Side-chain changes in a nanobody modelled against bacterial redox-active disulfide protein 2

The starting design was a 116-residue nanobody that sat across a helix and the following loop of bacterial redox-active disulfide protein 2. Numbering runs sequentially along each chain rather than by an antibody scheme.

Target sequence: MEIRILGPGCPRCHEVEKRTINVLAQLSVAADVQKISDIKKIMEYSIIGTPGLVINGNVKCSGRIPSLEEIKRWIQEAVA

Starting nanobody: EVQLVESGGGLVQAGGSLRLFCAASGFGFSKYWWAWLRQAPGKRREWVALIDSKGTAYYADSVKDRFTISRDNAKNTVSLQMNSLKPEDTAIYFCARFSLDYGGLWGQGTQVTVSS

Folding the sequences together gives this model.
């Protein structure tokens, strides 16, 4: 499972990363989690806001901090 | 309420030029980042250009050196100068407010058609 956190390193982007790691630990799911902070690389996902959360190349949200419940659902969907 | 209205689209022959405009209503234009994206028939919407609040411009590789994004904070407008147009540039072009802290906004889009 590949997870990418899109953002220029702002506090909101760190919160998304923190929540994602917490959910991965709760579910005992292994994932390759990386932050992408280069603006051009972020725009290649064609989003119009940060933070962004991408799971296996699919943009799950952008321009907001997702809830723990949303992240849990998306990770469970990705392992199913 | 915030609204984005694109204009300047039309039919142009390959090698030609068009300039798109985006009029933004609402508050705080100068603090936001602004983008142009496009969607060709049957394809995903793709980014074209981004301009940050300091005026730094970024471009998709497919349009680099042919397109220029600009902003005018006094008039609350974003522009896209498109030169050396190719048939593959045919798409609906959308102006968007890029947000670091809020949700983004989309315009209705303007059609650009490049004939060979």
């Amino acid at each position: 499972m590949e997870i990418r956190i899109l953002g220029p390193g702002c506090p909101r982007c760190h919160e998304v990363e923190k929540r994602t790691i917490n959910v991965l630990a709760q579910l005992s799911v292994a994932a390759d989690v990386q932050k992408i902070s280069d603006i051009k690389k972020i725009m290649e996902y064609s989003i119009i806001g940060t933070p962004g959360l991408v799971i296996n190349g699919n943009v799950k949200c952008s321009g907001r901090i997702p809830s723990l419940e949303e992240i849990k659902r998306w990770i469970q969907e990705a392992v199913a | 309420e915030v609204q984005l209205v694109e204009s300047g689209g039309g039919l142009v022959q390959a090698g030609g030029s068009l300039r798109l405009f985006c009029a933004a209503s609402g508050f705080g234009f100068s603090k936001y980042w602004w983008a142009w994206l496009r969607q060709a028939p049957g394809k995903r919407r793709e980014w074209v250009a981004l301009i940050d609040s300091k005026g730094t411009a970024y471009y998709a590789d497919s349009v680099k050196d042919r397109f220029t994004i600009s902003r005018d904070n006094a008039k609350n407008t974003v522009s896209l100068q498109m030169n050396s147009l190719k048939p593959e540039d045919t798409a609906i072009y959308f102006c968007a407010r890029f947000s670091l802290d809020y949700g983004g906004l989309w315009g209705q889009g303007t059609q650009v058609t490049v004939s060979s």

On the target helix, binder Trp33 and Tyr58 rested on Ile39, Leu50 on Met43, and Trp47 on Lys40, Met43 and Glu44, while binder Asp61 formed a salt bridge with Lys40. Binder Leu37, Ala96, Phe98 and Trp106 surrounded Ile48 of the target loop. In the binder's third recognition loop (CDR3), Ser99 made backbone hydrogen bonds with target Ile48 and Thr50, and Asp101 made one to target Arg12. All structures and binding outcomes here were computed by a model, and none was measured.

1. The first variant changed tryptophan 33 to aspartate, alanine 96 to valine and phenylalanine 98 to histidine. These had contacted, respectively, target Ile39, Ile48, and Met43 with the Ile47–Thr50 stretch. It was a poorer predicted binder than the start, which remained the working design. No reliable placement emerged, perhaps because polar groups suited this hydrophobic surface badly.

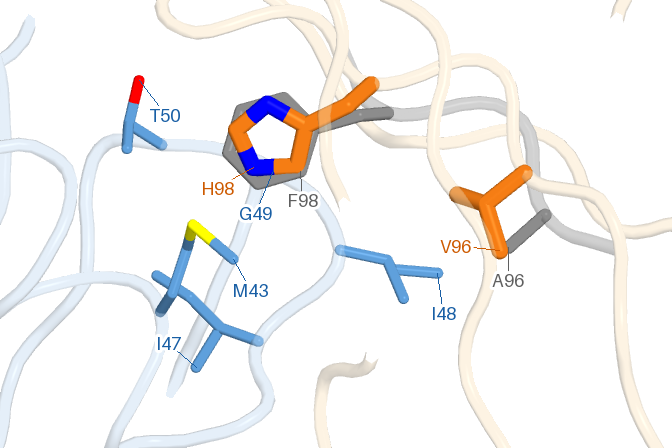
Phenylalanine 98 to histidine and alanine 96 to valine near target Met43 and Ile47–Thr50, with old side chains gray, new ones orange and target residues blue. In every panel, a dashed line is a polar contact in that particular model; only those that persist from model to model count as bonds in the text.

2. Leucine 100 to tryptophan was paired with tyrosine 102 to glycine. The leucine had only grazed target Pro8, Arg12, Thr50 and Pro51, and the tyrosine target Gly63. The pair outperformed the start in silico and became the working design. Trp100 lay against target Gly7, Pro8, Ile39, Ile42 and Thr50, and both new residues hydrogen-bonded to Thr50 through the backbone, although binder Asp101 lost its bond to target Arg12. The large indole plausibly filled a hydrophobic hollow while glycine let the loop settle closer.

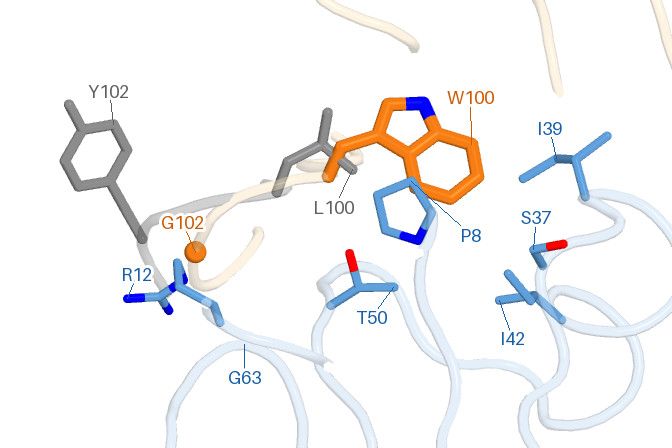
Leucine 100 to tryptophan and tyrosine 102 to glycine beside target Pro8, Ile39, Ile42, Thr50 and Gly63.

3. Next came phenylalanine 98 to histidine, serine 99 to glutamate and glycine 102 to valine. The ring had covered target Ile39, Met43 and Ile48, and the other two had paired with the target loop's backbone. The calculation strongly disfavored this variant. Its position was uncertain, so any of the three might have unsettled CDR3.

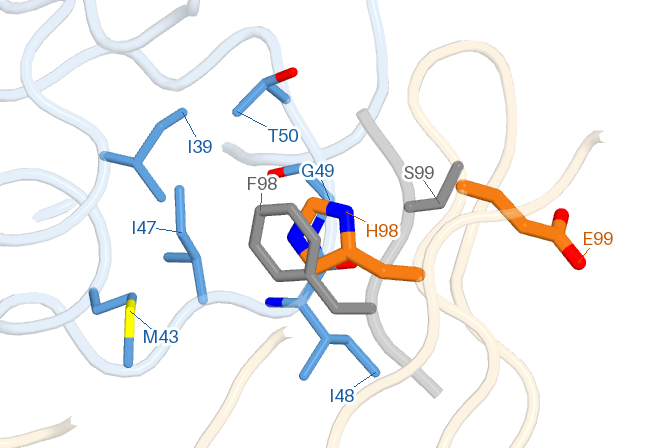
Phenylalanine 98 to histidine and serine 99 to glutamate near target Ile39, Met43 and Ile47–Thr50.

4. Arginine 97 to valine accompanied glycine 103 to aspartate. The arginine had brushed target Ile48, and the glycine had shared a backbone hydrogen bond with target Gly63. Together they were expected to reduce affinity sharply. With no dependable complex to inspect, a distorted CDR3 was only a possible explanation.

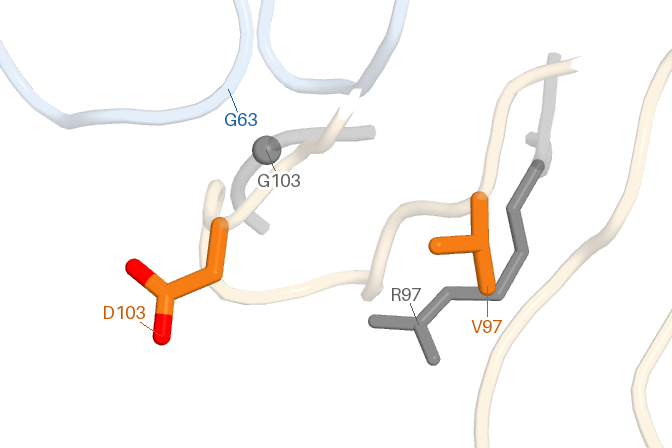
Glycine 103 to aspartate and arginine 97 to valine, with target Gly63.

5. This variant combined phenylalanine 98 to serine, serine 99 to alanine and leucine 105 to glycine. The first two had held the target's Ile48 region by packing and backbone bonds, while the leucine lay at its edge. The result was far inferior by the score and could not be docked with confidence. Shrinking all three probably removed hydrophobic cover and loop support.

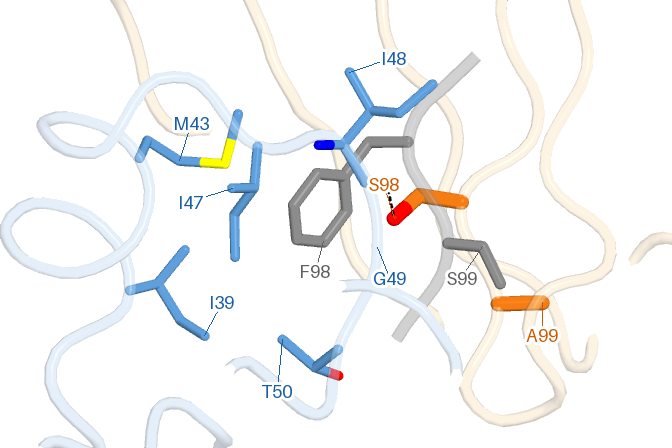
Phenylalanine 98 to serine and serine 99 to alanine beside target Ile39, Met43 and Ile47–Thr50.

6. Arginine 97 to valine was tried with serine 99 to phenylalanine and tryptophan 100 to valine. The arginine had bordered target Ile48, the serine had bonded to Ile48 and Thr50, and the tryptophan had spanned Pro8, Ile39 and Ile42. The variant badly underperformed in silico, yielding no trustworthy arrangement. Valine was presumably too short to replace the indole, though the other changes may also have mattered.

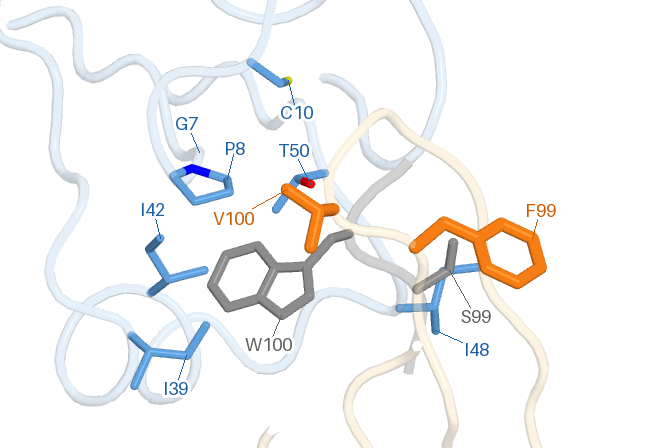
Tryptophan 100 to valine and serine 99 to phenylalanine near target Pro8, Ile39, Ile42, Ile48 and Thr50.

7. Tyrosine 58 to tryptophan altered a ring resting on target Ile39, and leucine 105 to phenylalanine a residue skimming target Ile48. Predicted binding was essentially unchanged, and the working design was kept. The larger side chains reproduced the old contacts, suggesting that extra bulk found nothing more to cover.

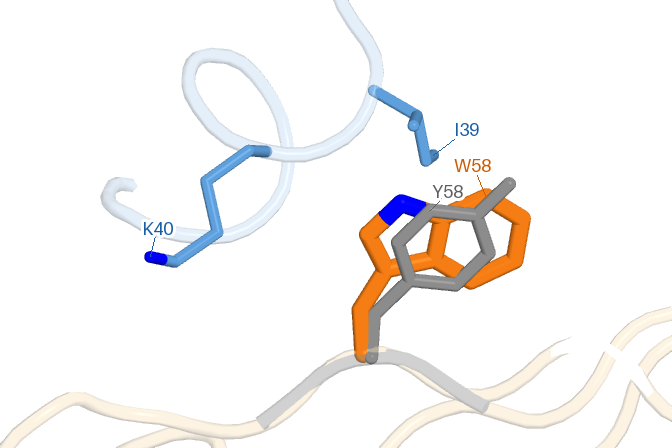
Tyrosine 58 to tryptophan beside target Ile39 and Lys40.

8. Alanine 96 to methionine and phenylalanine 98 to isoleucine changed two residues lying against target Ile48, the latter also reaching Ile39 and Met43. This was a much poorer predicted binder, with no well-defined placement. Both replacements were hydrophobic, so shape was the likelier problem, perhaps crowding by methionine.

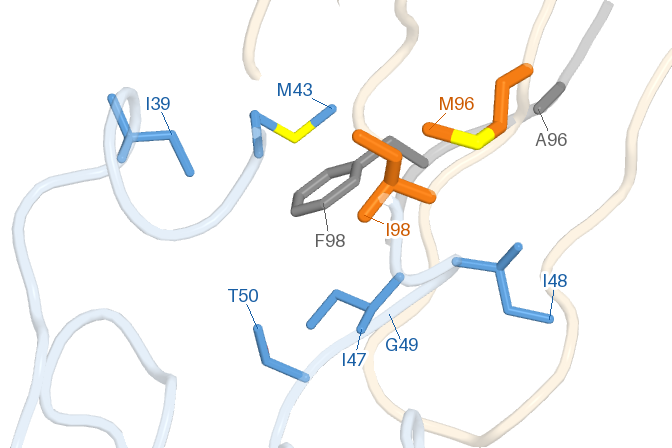
Phenylalanine 98 to isoleucine and alanine 96 to methionine near target Ile39, Met43 and Ile47–Thr50.

9. The changes were arginine 97 to proline, glycine 102 to threonine and glycine 104 to aspartate. Arg97 and Gly104 had lightly touched target Ile48, and Gly102 had bonded to target Thr50. The combination was heavily disfavored by the calculation. The model found no convincing complex, possibly because proline and the loss of two glycines restricted the loop's conformation.

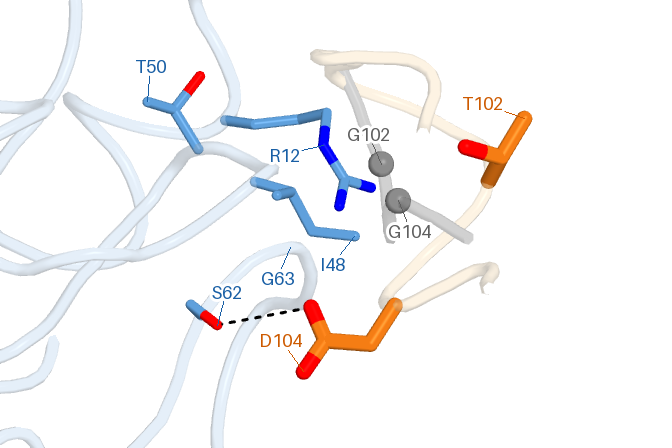
Glycine 102 to threonine and glycine 104 to aspartate near target Arg12, Ile48, Thr50 and Gly63.

10. Arginine 97 to tyrosine, at the margin of target Ile48, was combined with glycine 102 to arginine, at a backbone partner of target Thr50. A large reduction in affinity was expected. Tyr97 remained peripheral, Arg102 lacked the Thr50 bond, and binder Leu37 and Phe98 lost contact with target Ser46 and Ile39, respectively. The loop seemed to have shifted, but either change could have caused that.

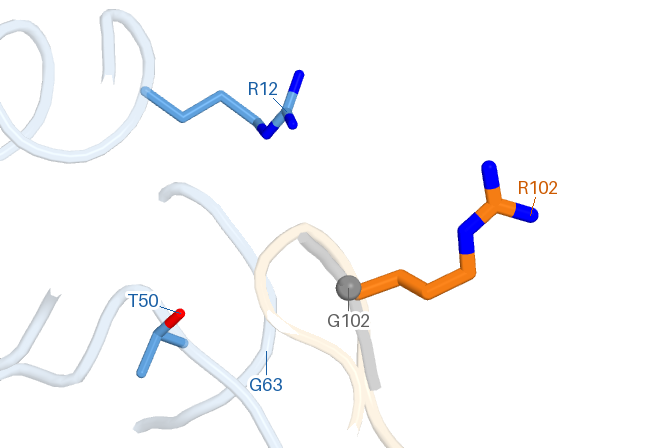
Glycine 102 to arginine beside target Arg12, Thr50 and Gly63.

11. Tryptophan 33 to proline and tyrosine 58 to leucine replaced two aromatic residues resting on target Ile39. The variant was superior by the score and became the working design. Pro33 scarcely reached Ile39, and Leu58 lay against target Lys40. Binder Trp47 gained a hydrogen bond to the backbone of target Met43, and Phe98 traded target Ile39 for Ile42. Less bulk may have let the helix seat more closely.

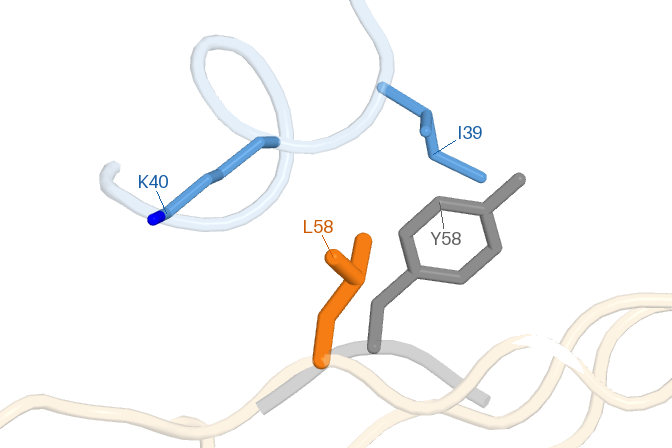
Tyrosine 58 to leucine beside target Ile39 and Lys40.

12. Proline 33 to leucine came with tryptophan 100 to isoleucine. The proline had grazed target Ile39, and the tryptophan had covered target Pro8, Ile39 and Ile42. The pair underperformed in silico. Leu33 made no stable contact, and Ile100 kept Pro8 and the backbone bond to target Thr50 but reached neither helix isoleucine. That shorter reach was the likeliest cause.

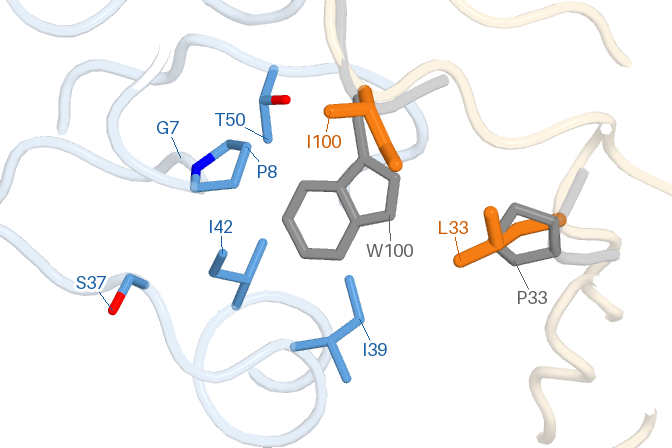
Tryptophan 100 to isoleucine and proline 33 to leucine near target Pro8, Ile39, Ile42 and Thr50.

13. Serine 99 to tyrosine, tryptophan 100 to threonine and glycine 103 to histidine altered residues that had engaged target Ile48 and Thr50, the hollow beside Pro8, and Gly63, respectively. The variant was a far poorer predicted binder. Tyr99 preserved the backbone bonds, but Thr100 and His103 made only glancing contacts, and binder Gly102 released target Thr50. An emptied hollow probably contributed.

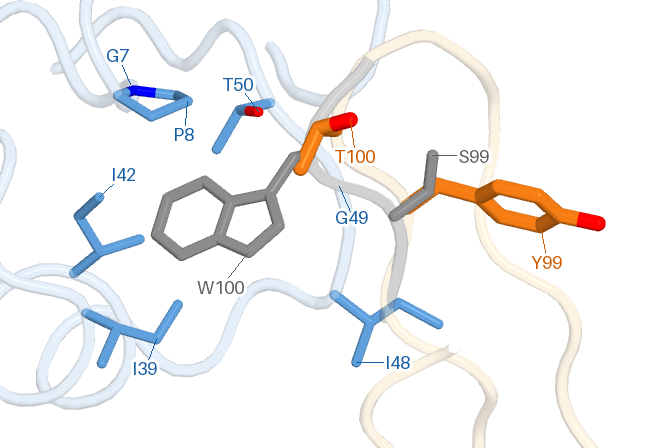
Tryptophan 100 to threonine and serine 99 to tyrosine near target Pro8, Ile39, Ile42 and Ile48–Thr50.

14. Aspartate 52 to threonine, at a position without steady target contact, was paired with glycine 102 to arginine, at the backbone bond to target Thr50. The calculation rated this level with the working design, which was retained. Arg102 kept that bond, and binder Asp101 regained its bond to target Arg12. Glycine was therefore apparently dispensable here, casting suspicion on Tyr97 in variant 10, although the surrounding sequence differed.

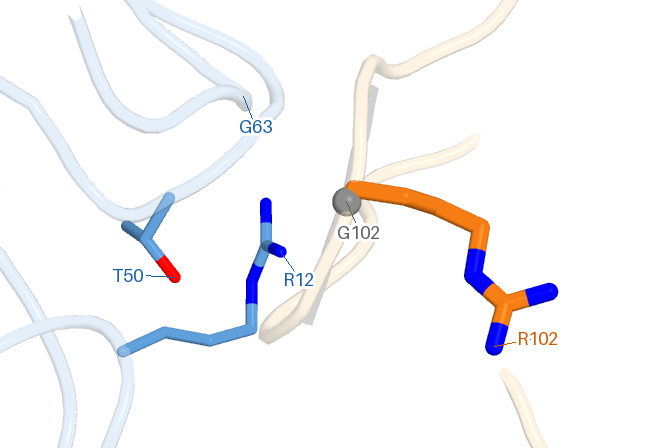
Glycine 102 to arginine with target Arg12, Thr50 and Gly63.

15. This variant introduced tryptophan 34 to methionine, serine 53 to aspartate and glycine 103 to proline. Only the glycine had consistently engaged the target, through a backbone bond to Gly63. The set was expected to enhance affinity and became the working design. Met34 and Asp53 stayed clear of the target, and Pro103 lost the bond. The contacts did not explain the gain, though proline may have stiffened CDR3 usefully.

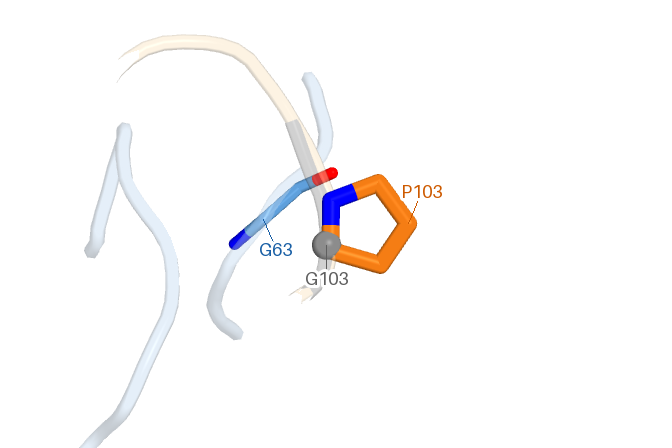
Glycine 103 to proline beside target Gly63.

16. Proline 33 to tryptophan and glycine 104 to serine changed residues in slight contact with target Ile39 and with Ile48 and Gly49, respectively. The variant was markedly inferior by the score. Trp33 lay on Ile39 and Ser104 on Ile48, while binder Leu58 and Phe98 lost target Lys40 and Ile42, respectively. The added bulk may have pushed the partners out of register.

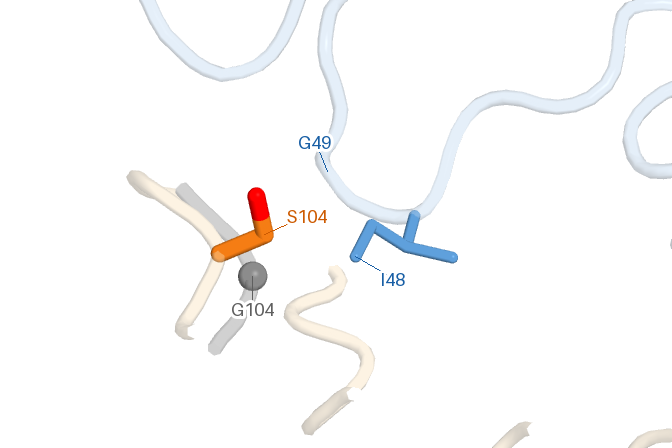
Glycine 104 to serine beside target Ile48 and Gly49.

17. Phenylalanine 98 to valine was combined with proline 103 to lysine. The ring had contacted target Ile39, Ile42, Met43 and Ile48, while the proline had grazed target Gly63. Predicted affinity hardly moved, and the working design stood. Val98 retained only Ile48, whereas Lys103 restored the Gly63 backbone bond and lay against target Arg64 despite their like charges. Gains and losses may have cancelled.

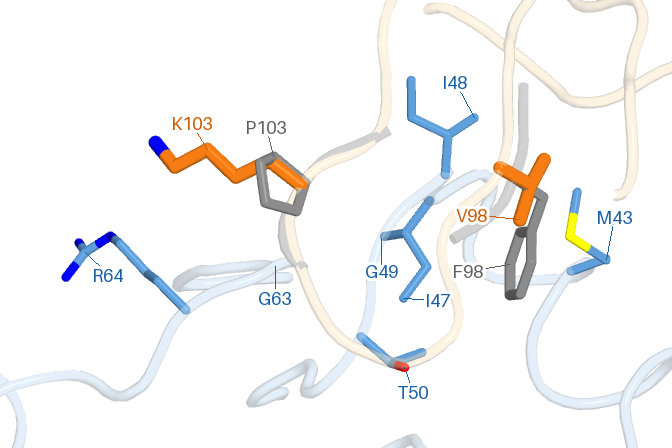
Phenylalanine 98 to valine and proline 103 to lysine near target Met43, Ile47–Thr50, Gly63 and Arg64.

The best design overall was variant 15, which carried Pro33, Met34, Asp53, Leu58, Trp100, Gly102 and Pro103. It was a far better predicted binder than the start, although its modelled interface was only moderately confident.

Final nanobody: EVQLVESGGGLVQAGGSLRLFCAASGFGFSKYPMAWLRQAPGKRREWVALIDDKGTALYADSVKDRFTISRDNAKNTVSLQMNSLKPEDTAIYFCARFSWDGPGLWGQGTQVTVSS

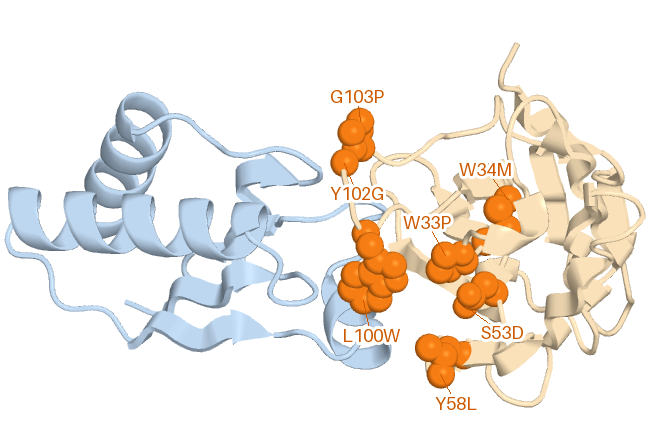
The final complex, with the target pale blue, the binder pale orange and side chains that differ from the start as orange spheres.

The predictions favored hydrophobic cover of the target's helix and loop, secured by backbone hydrogen bonds. Binder Leu37, a small Ala96, Phe98 and Trp106 enclosed target Ile48, while Trp47 and Leu50 covered target Met43. A large aromatic was preferred at position 100, where tryptophan bridged target Pro8, Ile39 and Ile42. Position 98 appeared to need a nonpolar side chain, with valine tolerated alongside Lys103. Binder Ser99 and Gly102 paired with the target loop through their backbones, and Asp101 supplied a salt bridge to target Arg12. Compact residues were favored together at binder positions 33 and 58.

Because changes always came in groups, the cautions were also inferences. The calculations argued against shrinking binder Trp100, making position 98 polar, enlarging Ala96 or Gly104, and replacing Arg97 or Ser99.